# Substitutions in a minibinder against a Clostridiaceae HNH nuclease domain-containing protein

Target sequence: MWDKKSQRRYVYMRDEGICRFCGRKLLFKQVTLDHYLPKSRGGTNDIFNLACSCKKCNKYKRDEIPLDYKDSILELFKRAVIDGYITTSHMKMKKDELIELTDKVHRIEDMNKHIVFQSHTHRIYLKDNMIHKIVRVNTKG

Starting binder sequence: MSKKEKEMKKIKKKLKKELKKIGLNSDLLAERMIKAVEEEDIPEVPEEDKEMWELALEHKNIQNQ

The site spanned the target's helical face from R9 to R14, loop residues including W2, E16, K25 and L27, and a patch around D83 and Y85. All structures and binding changes were computed, and none was checked by experiment. Each round made substitutions in the template, the best binder so far.

## The loop between the binder's first and second helices

Round 1 changed L to I at position 24, where the leucine had packed on the target's W2, Y10 and Y85. Modelled with the target, the variant was seemingly a weaker binder. It had no reliable pose, though branching next to the backbone may have suited this aromatic cluster poorly.

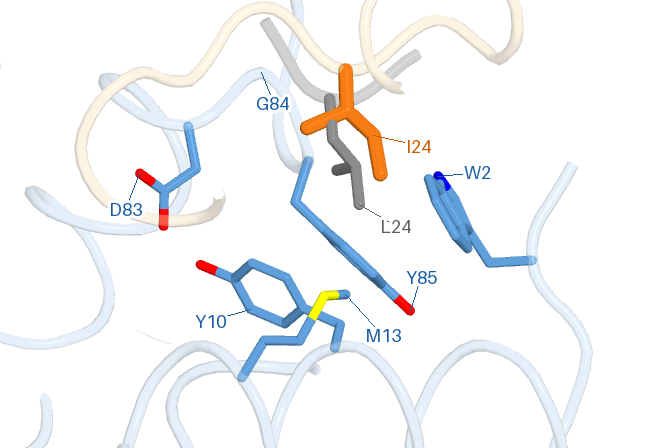
L to I at position 24, overlaid on the earlier pose near W2, Y10 and Y85, with the old side chain gray, the new orange and the target blue. The close-ups each come from a single predicted structure, whose polar contacts are dashed; the text counts only contacts that most of the models share.

Round 2 changed S to E at position 26, whose serine had hydrogen-bonded to the target's D83. The interface was predicted to bind worse. Its geometry was uncertain, but glutamate would have replaced a small hydrogen-bond donor with a larger group repelled by aspartate.

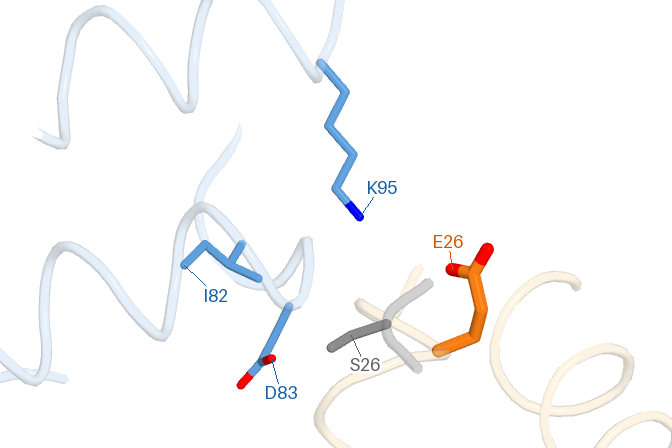
S to E at position 26, overlaid on the earlier pose near the target's I82, D83 and K95.

## Around the target's E16, K25 and L27

Round 3 changed E to S at position 38 and Q to E at position 63. E38 had lain against the target's L27 and K25, forming a salt bridge with the lysine, while Q63 had no lasting contact. Versus the template, the pair was predicted to bind far better, and it became the new template. S38 only grazed those residues, and E63 stayed free. The binder's I22 now reached R9, D41 packed on Y12, and the backbone hydrogen bond to K25 passed from K35 to A36. The binder may have settled more favorably, but neither substitution could be credited alone.

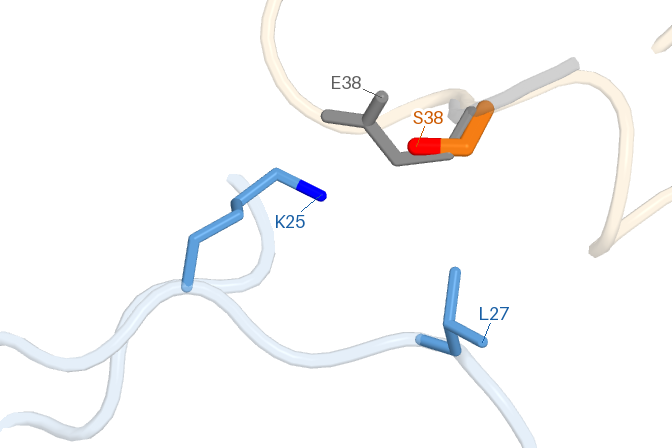
E to S at position 38, with the target's K25 and L27.

Round 4 changed A to H at position 36 and E to R at position 44. A36 had packed on the target's Y12 and E16, with backbone hydrogen bonds to Y12 and K25; E44 had touched K29. Here predicted binding fell sharply. H36 hydrogen-bonded to E16 but lost Y12 and K25, and R44 moved to L27 and F28. The binder's L19 and I22 also lost contact, suggesting a wider displacement.

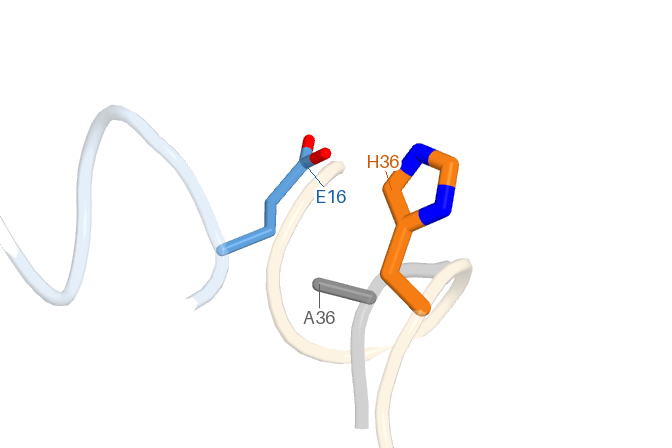
A to H at position 36 beside the target's E16, with the old binder overlaid on the new pose.

Round 5 changed I to V at position 22 and E to L at position 40, which had rested on the target's R9 and L27, respectively. My read of the prediction was a large loss in affinity. V22 scarcely reached W2 and R9, L40 held no stable contact, and the binder's D41 let go of Y12 and L27. Either substitution could have loosened the fit.

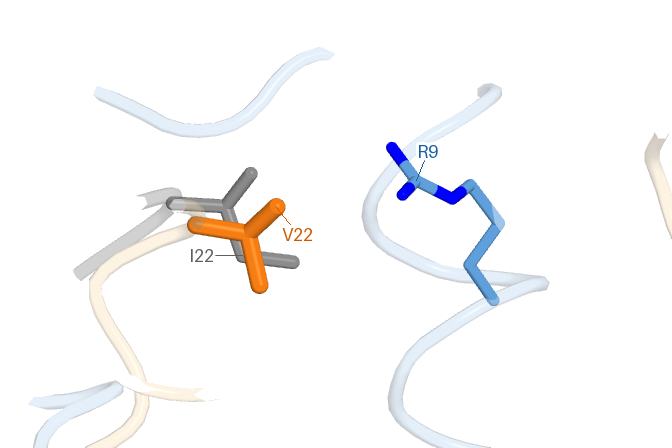
I to V at position 22, with the target's R9.

Round 6 changed R to M at position 32 and E to D at position 40. R32 had packed on the target's R14, E16 and R79, pairing with E16's charge but facing a like charge in R79; E40 had touched L27. This combination tended to worsen modelled binding. M32 kept E16 and R79 but lost R14, while D40 stayed on L27. Losing the salt bridge perhaps outweighed any relief from repulsion, though D40 might also have contributed.

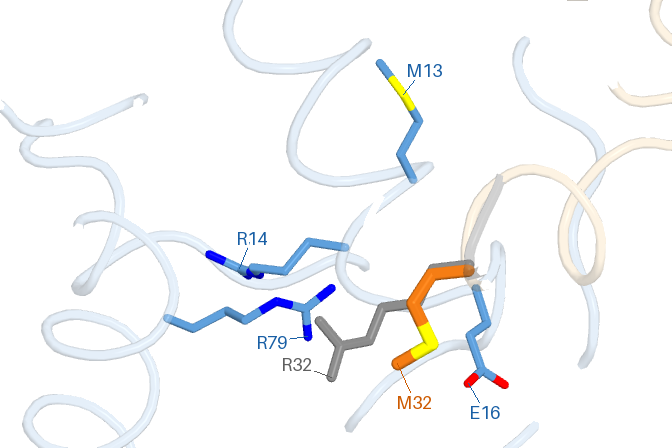
R to M at position 32, with the target's R14, E16 and R79.

## The target's D83 patch and the face around Y12 and M13

Round 7 changed S to I at position 26, the hydrogen-bond partner of the target's D83. In the modelled complex, this variant appeared to be a much weaker binder. No dependable pose emerged. Like glutamate, isoleucine was bulkier and lacked the hydroxyl, so the position probably needed a small donor.

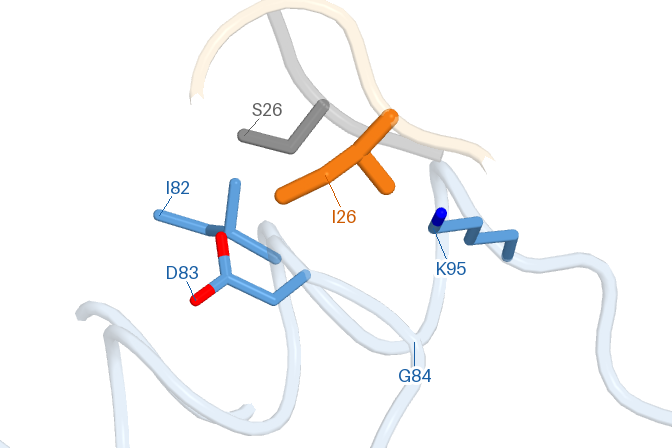
S to I at position 26, with the target's I82, D83 and K95.

Round 8 changed W to F at position 53, where tryptophan had packed on the target's Y12 and M13. The resulting interface was predicted to bind better, and the variant became the template. F53 kept Y12 and exchanged M13 for F28. The smaller ring may have fitted more easily among these aromatics, although the binder's D41, P46 and D49 each gave up some packing.

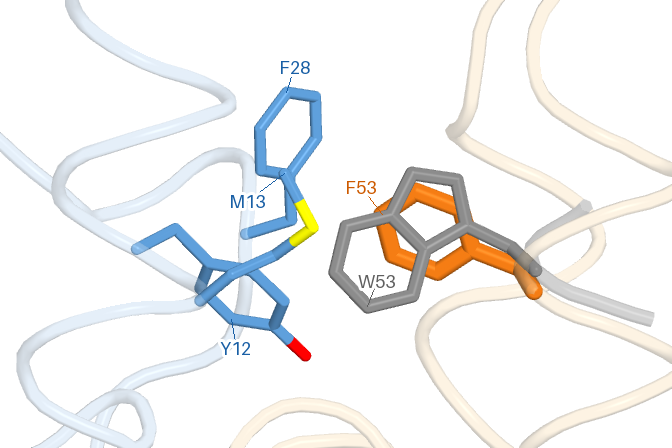
W to F at position 53, with the target's Y12, M13 and F28.

Round 9 changed L to N at position 29, which had packed on the target's Y10, M13 and D83. Against the template, it was expected to bind far worse. N29 hydrogen-bonded to D83's backbone but lost Y10, and the binder's S26 lost its own bond to D83. A polar amide was probably a poor replacement in this largely hydrophobic spot.

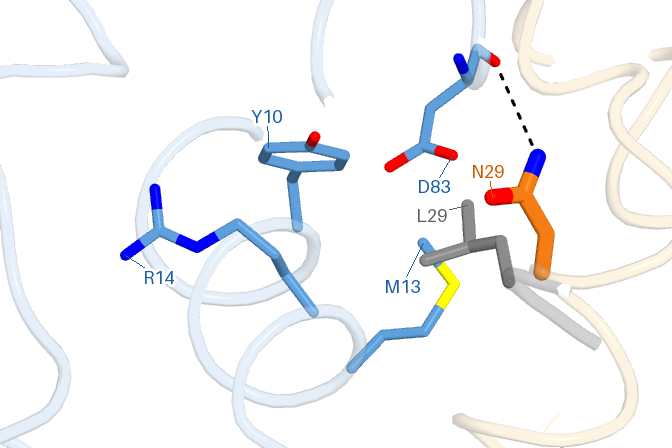
L to N at position 29, with the target's Y10, M13 and D83.

Round 10 combined I to Y at position 22 with L to N at position 29. I22 had touched the target's R9, and L29 had touched Y10, M13 and D83. Here computed binding dropped steeply. Y22 stayed on R9, but N29 kept only M13, and the binder's L24 left W2 and Y85. Given round 9, the asparagine was the likelier cause.

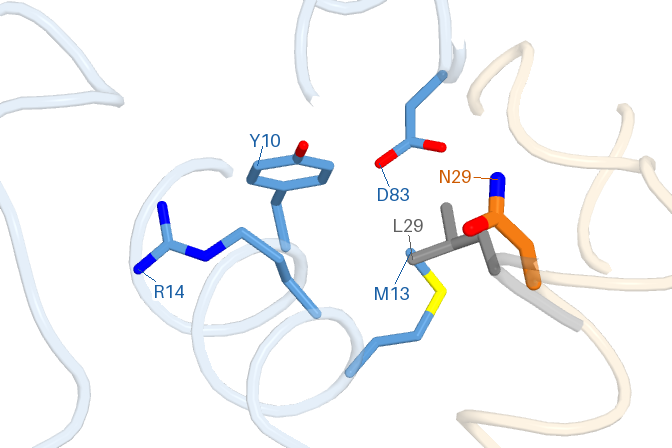
L to N at position 29 in the double variant, with the target's Y10, M13 and D83.

Round 11 changed L to F at position 24 and A to T at position 36. The leucine had sat against the target's W2, Y10 and Y85, and the alanine against Y12, E16 and K25. I read the prediction as a major loss in affinity. F24 added M13, while T36 lost the backbone hydrogen bond to Y12. Extra bulk at either position may have disturbed the fit.

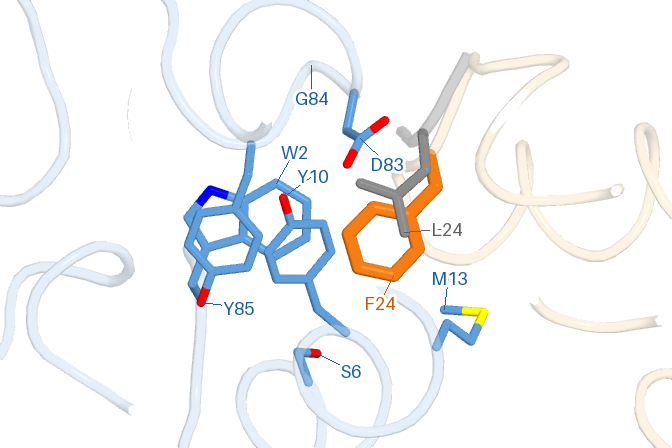
L to F at position 24, with the target's W2, Y10, M13 and Y85.

Round 12 changed M to F at position 33 and E to L at position 40, which had contacted the target's M13 and L27, respectively. The pair tended to leave predicted binding alone, so the template stayed. F33 added Y12, and L40 retained L27. This apparent tolerance of L40 cast suspicion on V22 in round 5, although the template and accompanying substitution differed.

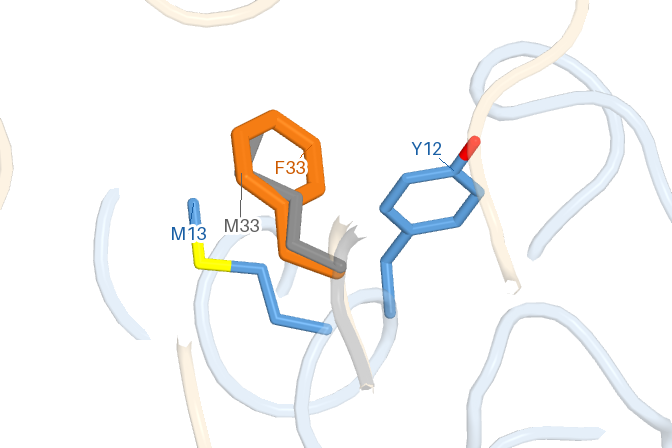
M to F at position 33, with the target's Y12 and M13.

## The binder's second helix and its flanking contacts

Round 13 changed only A to V at position 36, next to the target's Y12, E16 and K25. The modelled variant was seemingly a far weaker binder. V36 still packed on Y12 and E16 but, like threonine, lost the backbone hydrogen bond to Y12. A branched side chain probably hindered the helix's close approach.

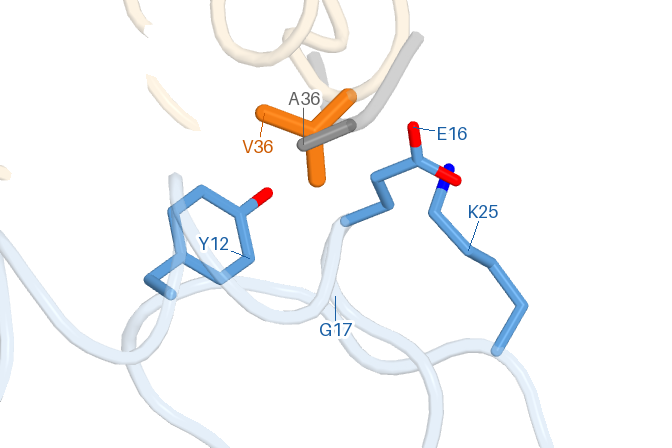
A to V at position 36, with the target's Y12, E16 and K25.

Round 14 changed only I to Y at position 22, which had packed on the target's R9. The interface was predicted to bind about as before, and the template was kept. Y22 also lay on R9, suggesting room for a ring there and supporting N29 as the main liability in round 10.

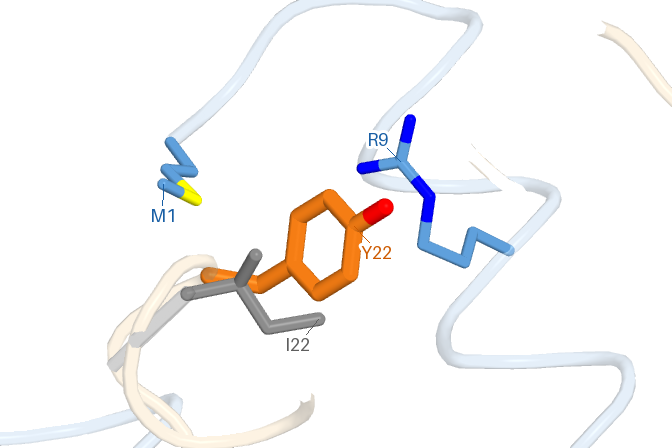
I to Y at position 22, with the target's M1 and R9.

Round 15 changed K to R at position 35, whose lysine had rested on the target's E16. The variant was expected to bind about as well as the template and did not replace it. R35 formed a salt bridge with E16, perhaps worth little because such pairs must compete with water.

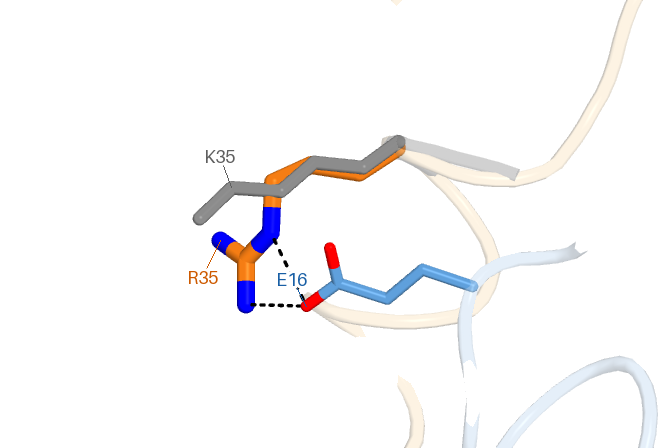
K to R at position 35, with the target's E16.

Round 16 changed A to P at position 36, whose backbone had hydrogen-bonded to the target's Y12 and K25. Here predicted binding fell greatly. P36 kept the Y12 bond and touched G17, but lost the K25 bond, while the binder's K35 left E16. Proline's ring probably crowded this tight spot and may have distorted the helix.

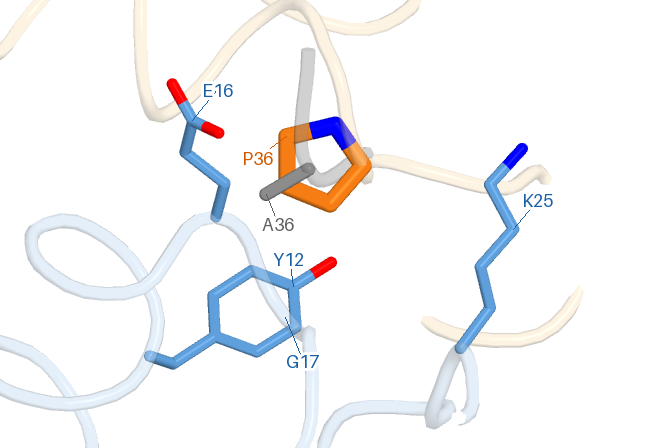
A to P at position 36, with the target's Y12, E16, G17 and K25.

## Around the target's R9, F28 and K29

Round 17 changed I to M at position 22 and D to E at position 49. I22 had packed on the target's R9, and D49 had formed a salt bridge with it. My reading of the model was a probable loss in affinity. Both interactions survived, E49 added packing on R9, and the binder's S26 lost I82. These contacts did not clearly explain the decline.

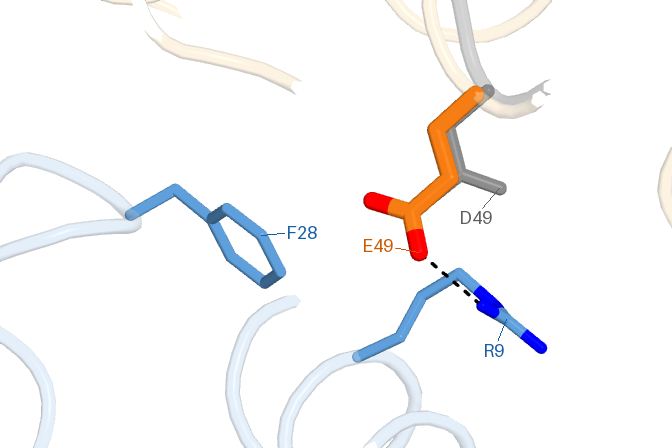
D to E at position 49, with the target's R9 and F28.

Round 18 changed L to I at position 24 and D to Y at position 41. L24 had contacted the target's W2, Y10 and Y85; D41 had packed on L27 and hydrogen-bonded to Y12 and the backbone of F28. Together they worsened predicted binding considerably. The pose was unresolved. Tyrosine could have disrupted aspartate's hydrogen bonds, but I24 had already fared poorly alone, leaving Y41's share unknown.

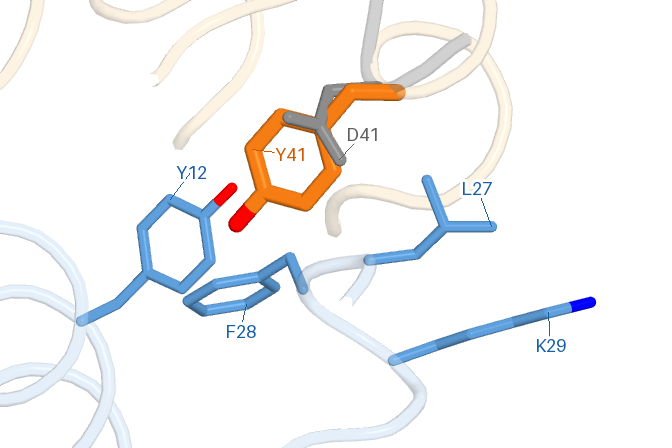
D to Y at position 41, with the target's Y12, L27 and F28.

Round 19 changed E to D at position 44, which had touched the target's K29. Modelled in the complex, the variant seemed no different as a binder, and the template stood. D44 gained a salt bridge with K29, but as in round 15, an added charge pair apparently counted for little.

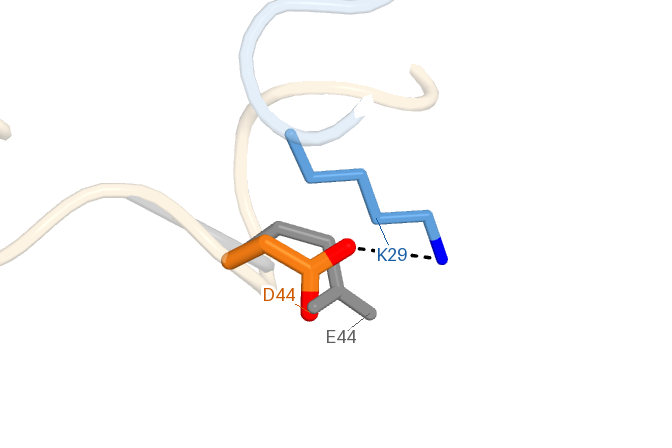
E to D at position 44, with the target's K29.

## The whole interface

The best design came from round 8 and carried E to S at position 38, W to F at position 53 and Q to E at position 63. It was predicted to bind far better than the start, with a confidently modelled interface.

Final binder sequence: MSKKEKEMKKIKKKLKKELKKIGLNSDLLAERMIKAVSEEDIPEVPEEDKEMFELALEHKNIENQ

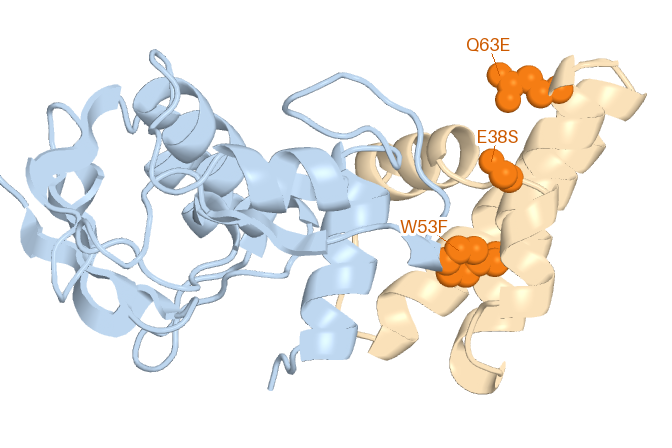
The final complex, with the target pale blue, the binder pale orange and side chains differing from the start as orange spheres.

The predictions favored leucines at binder positions 24 and 29, packed against the target's W2, Y10, M13 and Y85, and a small hydroxyl at position 26 facing D83. They favored alanine at position 36, where the backbone approached Y12 and K25, and phenylalanine over tryptophan at position 53, against Y12 and F28. S38 and E63 were favored as a pair. The binder's R32, D41 and D49 seemed worth keeping, though none was changed alone.

Positions 35 and 44 tolerated like-charged replacements, position 22 accepted tyrosine, and positions 33 and 40 jointly accepted hydrophobic substitutions, all without predicted gain. The models argued against isoleucine at position 24, bulk or negative charge at 26, a polar amide at 29, and anything larger than alanine at 36.